# Mutating an antibody Fv against a DUF551 domain-containing protein

The target was a DUF551 domain-containing protein, or possibly one domain of it.

Target sequence: MSGWIKVSGTEDVPIGEWLVIMANGKKGFCEVNKTRNGTIAVINGHFYFDLAPVIAYHALPTYEEEINNG

Starting Fv: VH: QVQLVQSGAEVKKPGSSVKVSCRASGGTLDDYLISWVRQAPGQGLEWMGGIIPGVDYIHYAQKFQGRVTITADASTSTAYMELSSLRSEDTAVYYCARYDSEFDPELLEPGEEKDYWGQGTLVTVSS VL: AIRMTQSPSSVSASVGDRVTITCRASQSIDDDLAWYQQKPGKAPKLLIYSASSLVSGVPSRFSGSGSGTDFTLTISSLQPEDFATYYCQQDYSNPLTFGPGTKVDIK

Predicted complex (target, then binder):
């Protein structure tokens, strides 16, 4: 299994720090927080409120995993 | 290294369909956006749609919605684009492309980006 | 869909000239802008991603700048192999869209 968890949008991503893949094929670091006014996501330094273009999330890889897989 | 090899040129009659293949060697397609881009003679580049096979994501440009079908087969590392109800204005070279986006887990930042293009497939639609 | 425009549509230039091509997006695309080079009969080749990041192996005479809606590709000293058509492309959101292209011809 790839370890990717498919989502319909940022509201389905748990609070935390994730590797994400976006609809345009870009991968990035995503930090998700929930507030009383909605979901905040910061993806590769870009700030999103509620609607971010995330289609799947994955646990962050470690440096050793990246070397071994790559 | 990754190479994308497309199926050969085709001549089609109006009203028929064409299915173009794009096989990757030296890599996989699963976690990448695989785009289909066409170029009519003397014209610019036109994005038709794309697929990210490993997460079952497909997007079609509005112009082609209803006529284009993009699929992938992970076991053969092959993507397909099928265009139906062909017209003479569909005469073009059809390209596939794999977009690579790397992620640096130490810095938590995007890494280097690059892409790979197939050689193109000429589809000629004539009566 | 995000519309992309380019200026000029063509330019005649000599080897050694500085060539500047501009690209405009119909809405902000942050820095999600790529530049491609295409020679006749060949697939496009990615030169620059994220507005200003040079793909490994692309000569340093190519540079990109801009963010938001206005972007520039610069060739600092044109070489014979640089005569081609150049396209910008936004990769901010689907559908991905290309500019109409700028043809760089020998003077």
């Amino acid at each position: 299994m790839s370890g990717w968890i498919k989502v319909s949008g940022t509201e389905d991503v748990p609070i935390g720090e994730w590797l994400v893949i976006m609809a345009n094929g870009k991968k990035g670091f995503c930090e998700v927080n929930k507030t009383r006014n909605g979901t905040i996501a910061v993806i590769n330094g870009h700030f999103y409120f509620d609607l971010a273009p995330v289609i799947a999330y994955h646990a962050l890889p470690t440096y050793e995993e990246e070397i071994n897989n790559g | 290294q990754v190479q994308l090899v497309q199926s050969g040129a085709e001549v089609k009659k109006p009203g028929s369909s064409v299915k173009v293949s794009c096989r990757a060697s030296g890599g996989t397609l699963d976690d990448y956006l695989i785009s289909w881009v066409r170029q009519a003679p003397g014209q610019g580049l036109e994005w038709m749609g794309g697929i990210i096979p490993g997460v079952d994501y497909i997007h079609y440009a509005q112009k082609f919605q209803g006529r284009v079908t993009i699929t992938a087969d992970a076991s053969t590392s092959t993507a397909y684009m099928e265009l139906s109800s062909l017209r003479s204005e569909d005469t073009a070279v059809y390209y596939c492309a794999r977009y690579d986006s790397e992620f640096d887990p130490e810095l938590l930042e995007p890494g280097e980006e690059k892409d790979y293009w197939g050689q193109g497939t000429l589809v000629t639609v004539s009566s | 869909a995000i519309r992309m425009t380019q200026s000029p549509s063509s330019v005649s230039a000599s080897v050694g000239d500085r060539v500047t091509i501009t690209c405009r997006a119909s809405q902000s695309i942050d820095d999600d802008l790529a530049w491609y080079q295409q020679k006749p009969g060949k697939a496009p080749k990615l030169l620059i991603y994220s507005a200003s990041s040079l793909v490994s192996g692309v000569p340093s005479r190519f540079s990109g700048s801009g963010s938001g809606t206005d972007f520039t590709l610069t060739i600092s000293s044109l070489q014979p192999e640089d005569f081609a058509t150049y396209y910008c492309q936004q990769d901010y959101s689907n559908p991905l869209t290309f500019g109409p292209g700028t043809k760089v011809d020998i003077k």

The site centred on the strand from Gly25 to Phe29, the loop residues Ala23 and Asn24, and a hydrophobic patch including Trp4, Ile21 and Ile55. The helical Phe49 and Asp50 lay to one side.

All structures and outcomes here were computed, not measured. Binder residues carry H: or L: for the heavy or light chain, numbered sequentially along each, and target residues have no prefix. The template was the best design so far, initially the starting Fv.

## L:p.Asp91Leu

Carrying L:p.Asp91Leu, the binder was predicted to bind like the template. This CDR-L3 position lost its salt bridge to Lys26 but kept its packing there and its backbone hydrogen bond to Asn24. New packing of L:Leu96 on Asn24 may have compensated.

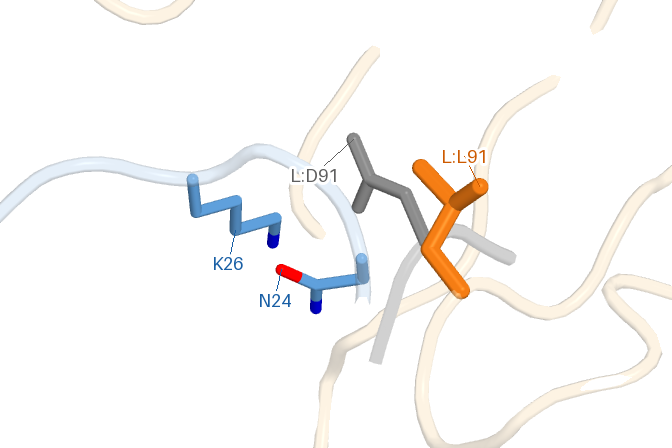
L:p.Asp91Leu with Asn24 and Lys26, showing the old side chain in gray, the new in orange and target residues in blue. These views use one predicted model apiece and draw its polar contacts as dashes; the discussion ignores those that don't recur across predictions.

## H:p.Tyr57Thr + H:p.Tyr99Phe

Modelled binding after H:p.Tyr57Thr + H:p.Tyr99Phe was weaker. In CDR-H2, H:Tyr57 had covered Ala23 and Ile55, whereas threonine reached only Ile55. In CDR-H3, phenylalanine lost the packing of H:Tyr99 on Gly25 and Lys26. The H:Asp56 salt bridge to Lys6 also disappeared. Either mutation could have been responsible.

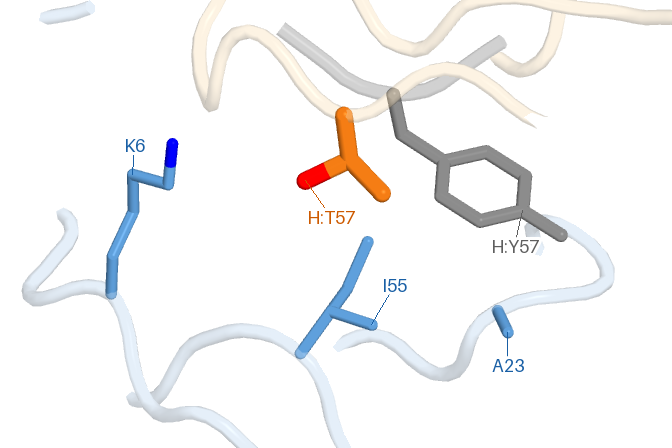
H:p.Tyr57Thr with Lys6, Ala23 and Ile55.

## H:p.Tyr57Lys + H:p.Tyr99Arg

Against the template, the H:p.Tyr57Lys + H:p.Tyr99Arg variant's predicted hold was far looser. No reliable pose emerged, so contacts could not be compared. Plausibly, lysine suited the nonpolar Ala23 and Ile55 poorly, and arginine was repelled by Lys26.

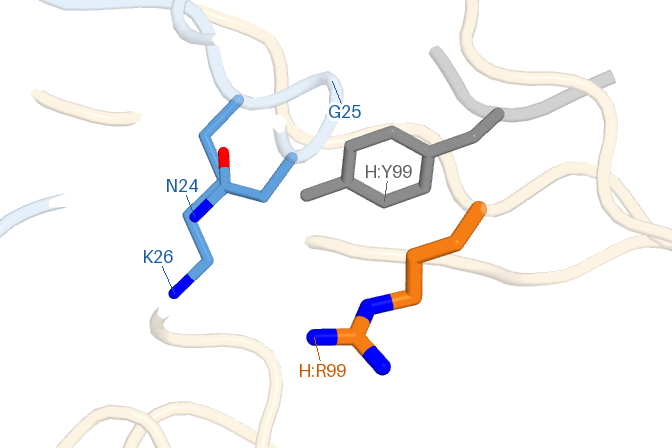
H:p.Tyr99Arg with Asn24, Gly25 and Lys26.

## H:p.Leu33Asn + L:p.Asn94Trp

The model indicated that H:p.Leu33Asn + L:p.Asn94Trp weakened the interface. H:Leu33 in CDR-H1 had rested on Asn24, which the polar asparagine only grazed. Tryptophan in CDR-L3 packed on Asn24 and moved a hydrogen bond from the backbone of Ala23 to that of Asn24. Lost links from H:Asp31 to Lys27 and H:Asp56 to Lys6 suggested a wider disturbance.

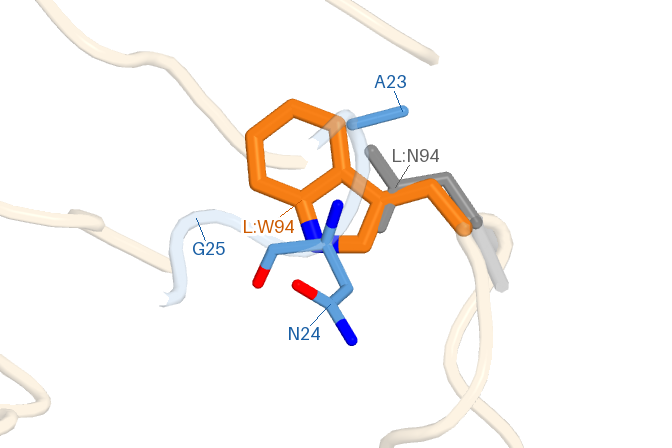
L:p.Asn94Trp with Ala23, Asn24 and Gly25.

## H:p.Tyr57Lys + H:p.Phe103Pro

With H:p.Tyr57Lys + H:p.Phe103Pro, the binder was expected to bind far worse, and it could not be placed confidently. H:Phe103 had lain across Leu19, Gly28, Phe29 and Leu60, and proline may have distorted CDR-H3. Both variants containing H:Lys57 lost their pose, though neither isolated it.

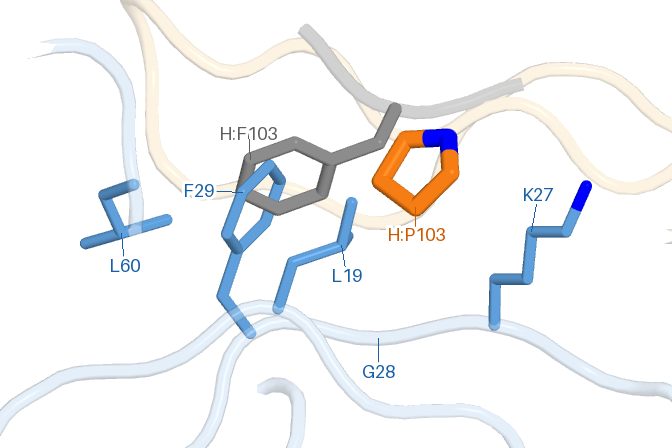
H:p.Phe103Pro with Leu19, Lys27, Gly28, Phe29 and Leu60.

## H:p.Leu33His + H:p.Tyr99Phe

Predicted binding after H:p.Leu33His + H:p.Tyr99Phe was weaker. Histidine kept the Asn24 contact and added Gly25, but H:Phe99 again made no lasting contact, and H:Asp31 stopped packing on Trp4. The repetition hinted that the tyrosine hydroxyl helped seat the ring, although histidine may have shared the blame.

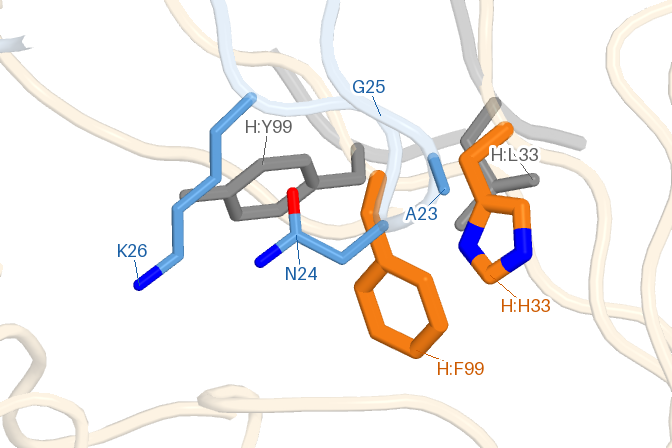
H:p.Leu33His + H:p.Tyr99Phe with Ala23, Asn24, Gly25 and Lys26.

## H:p.Phe103Val

The H:p.Phe103Val variant's computed hold was neither firmer nor looser. Valine gave up Phe29 and Leu60, retained Leu19 and Gly28, and picked up Lys27. A smaller hydrophobic side chain apparently sufficed.

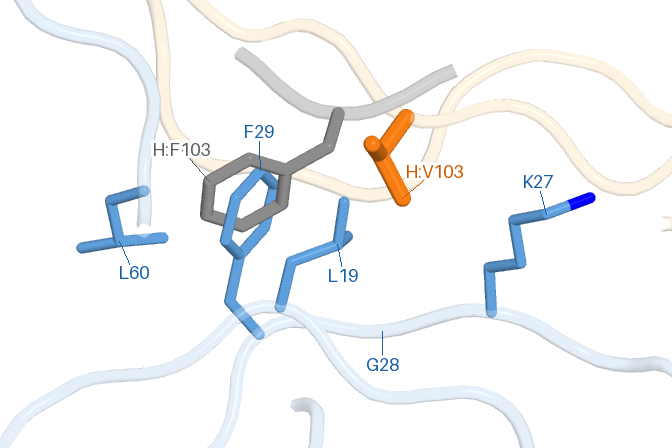
H:p.Phe103Val with Leu19, Lys27, Gly28, Phe29 and Leu60.

## L:p.Asp30Ser + L:p.Tyr92Lys

In the model, L:p.Asp30Ser + L:p.Tyr92Lys strengthened the interface, and this variant became the template. The old residues had only brushed His46 and Asn24, respectively. Serine in CDR-L1 lay lightly against Asp50, while L:Lys92 in CDR-L3 hydrogen-bonded to the Asp50 backbone and, through its own backbone, to Asn24. Removing a negative charge and adding a positive one probably suited this acidic spot, but their contributions were not separated.

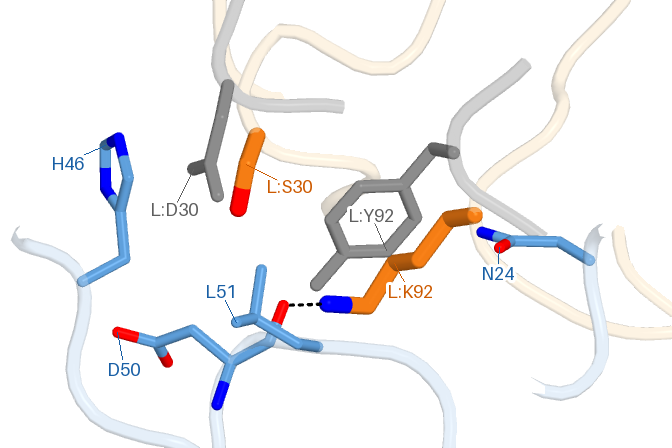
L:p.Asp30Ser + L:p.Tyr92Lys with Asn24, His46, Asp50 and Leu51.

## H:p.Tyr57Phe + H:p.Leu108Ala

Carrying H:p.Tyr57Phe + H:p.Leu108Ala, the binder was predicted to bind worse. Phenylalanine still covered Ala23 and Ile55, and alanine in CDR-H3 still met Phe29. Only the L:Lys92 backbone bond to Asn24 vanished, so the contacts explained little. The missing hydroxyl or reduced hydrophobic bulk may have mattered.

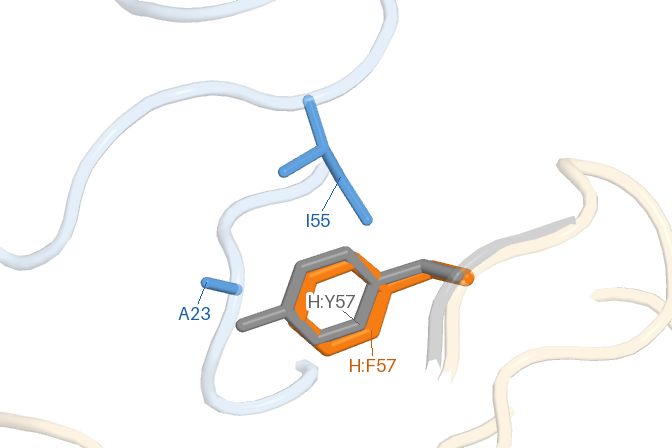
H:p.Tyr57Phe with Ala23 and Ile55.

## H:p.Leu108Phe

Computed binding after H:p.Leu108Phe was about the same. The ring lay on Phe29 as leucine had, and H:Phe103 gained a contact with Asn44. There seemed to be room for bulk here but no reward, and leucine stayed.

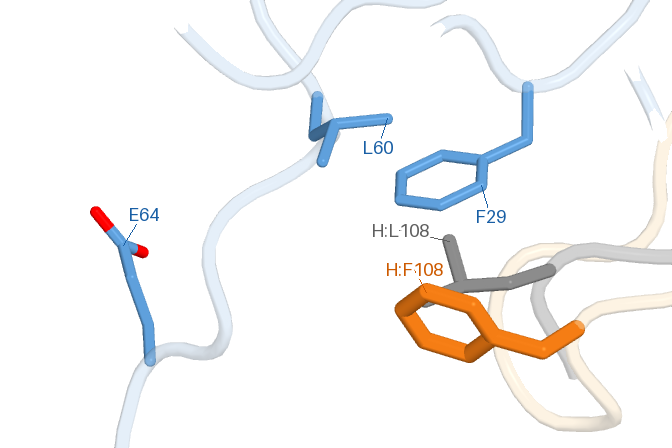
H:p.Leu108Phe with Phe29, Leu60 and Glu64.

## L:p.Asp32Gln + L:p.Val55Gln

The L:p.Asp32Gln + L:p.Val55Gln variant's predicted hold was firmer, making it the new template. L:Gln32 replaced a salt bridge to Lys26 with a hydrogen bond and reached Leu51. Its CDR-L1 neighbours engaged too, L:Ser30 with Asp50 and L:Asp31 with His46, though a few contacts elsewhere lapsed. The longer, neutral side chain may have let this loop settle closer. Position L:55 in CDR-L2 made no stable contact before or after, but an indirect effect remained possible.

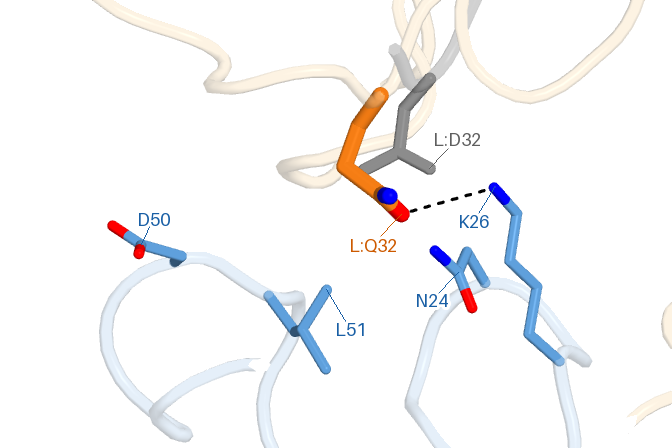
L:p.Asp32Gln with Asn24, Lys26, Asp50 and Leu51.

## L:p.Asp91Ile

According to the model, L:p.Asp91Ile left the interface about as strong, and the template stood. Like leucine earlier, isoleucine packed on Lys26 without the salt bridge and preserved the backbone bond to Asn24. L:Ser50 took over from L:Gln32 in hydrogen-bonding Lys26, suggesting that this lysine could exchange partners cheaply.

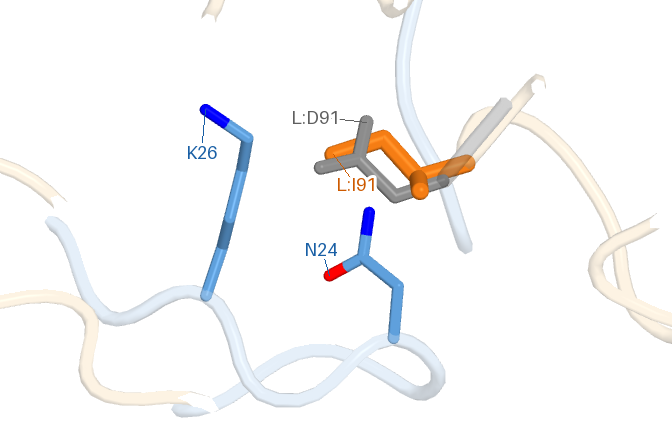
L:p.Asp91Ile with Asn24 and Lys26.

## H:p.Val55Asp + L:p.Asp31Gln

With H:p.Val55Asp + L:p.Asp31Gln, the binder was expected to bind worse. H:Val55 in CDR-H2 had nestled against Trp4, Ile55 and Ala56, but aspartate kept only Ile55. Glutamine lost the hydrogen bond and most of the packing that L:Asp31 had made with His46. Charge on a greasy patch and the loss of a polar anchor were both plausible costs.

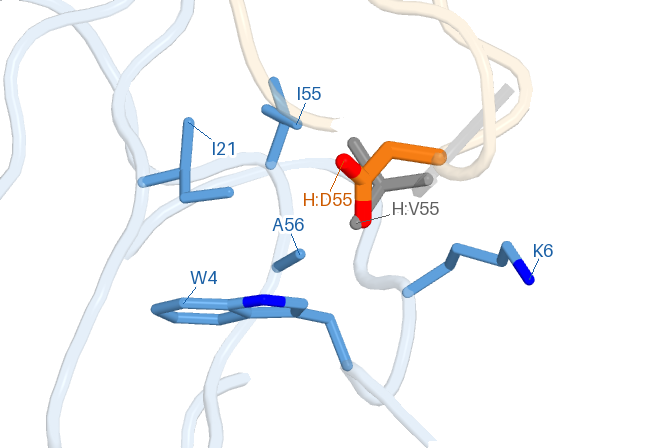
H:p.Val55Asp with Trp4, Lys6, Ile21, Ile55 and Ala56.

## H:p.Ile52Phe

Predicted binding after H:p.Ile52Phe was stronger, and the mutation entered the template. Isoleucine in CDR-H2 had touched only Ile21, whereas the ring spanned Met1, Ile21 and Gly25. H:Asp31 shifted from Trp4 to Met1, giving up a hydrogen bond. The broader nonpolar contact probably outweighed that loss, with the glycine leaving room for a flat ring.

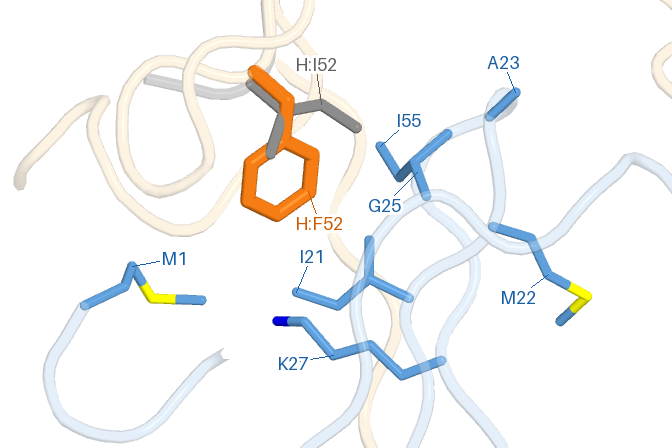
H:p.Ile52Phe with Met1, Ile21, Met22, Ala23, Gly25, Lys27 and Ile55.

## L:p.Ser30Met

The L:p.Ser30Met variant's modelled hold was looser. Serine had by now formed a hydrogen bond to the Asp50 backbone, and methionine merely packed on that residue. The bonds from L:Asp31 to His46 and L:Gln32 to Lys26 also broke, suggesting that the extra bulk displaced CDR-L1.

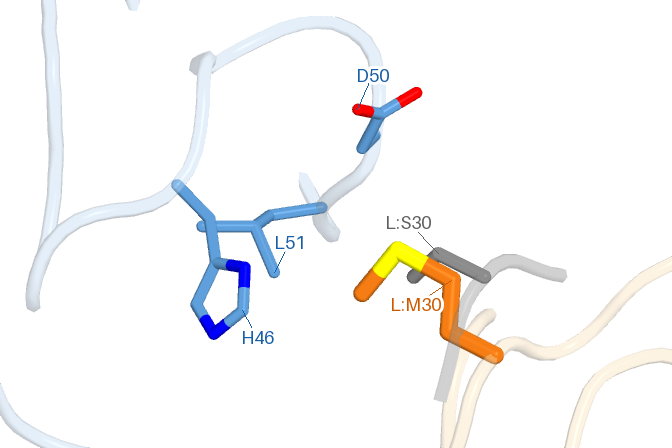
L:p.Ser30Met with His46, Asp50 and Leu51.

## The resulting design

The best design carried H:p.Ile52Phe + L:p.Asp30Ser + L:p.Asp32Gln + L:p.Val55Gln + L:p.Tyr92Lys. It was predicted, with a confidently modelled interface, to bind far better than the starting Fv.

Final Fv: VH: QVQLVQSGAEVKKPGSSVKVSCRASGGTLDDYLISWVRQAPGQGLEWMGGIFPGVDYIHYAQKFQGRVTITADASTSTAYMELSSLRSEDTAVYYCARYDSEFDPELLEPGEEKDYWGQGTLVTVSS VL: AIRMTQSPSSVSASVGDRVTITCRASQSISDQLAWYQQKPGKAPKLLIYSASSLQSGVPSRFSGSGSGTDFTLTISSLQPEDFATYYCQQDKSNPLTFGPGTKVDIK

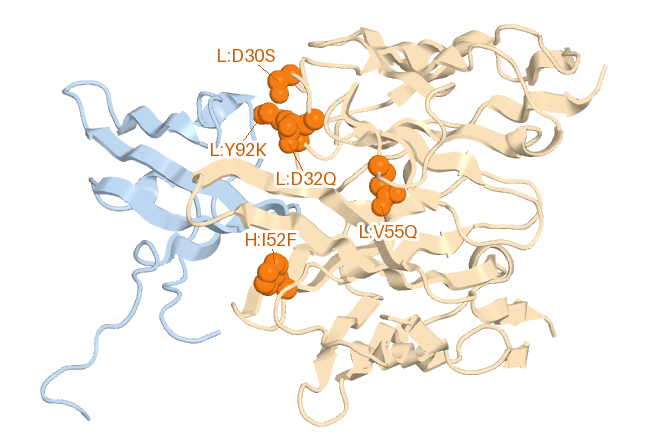
The final complex, with the target pale blue, the binder pale orange and side chains differing from the start as orange spheres.

## What this target wanted

On the heavy chain, the predictions favored nonpolar cover around Ile21 and Ile55, with phenylalanine at H:52 and valine at H:55. They also favored keeping H:Leu33, H:Tyr57 and H:Tyr99, although these, like H:Val55, were only changed in pairs. Hydrophobic size was more flexible near Phe29, where H:103 accepted valine and H:108 phenylalanine.

On the light chain, they favored a polar, less acidic surface facing Asp50: a small hydrogen-bonding residue at L:30, glutamine at L:32 and lysine at L:92, with L:Asp31 retained for His46. Lys26 attracted several partners, and its salt bridge with L:91 appeared dispensable.

The predictions argued against methionine at L:30 and, from paired mutations only, against charge at H:55 or H:57, arginine or phenylalanine at H:99, and proline at H:103.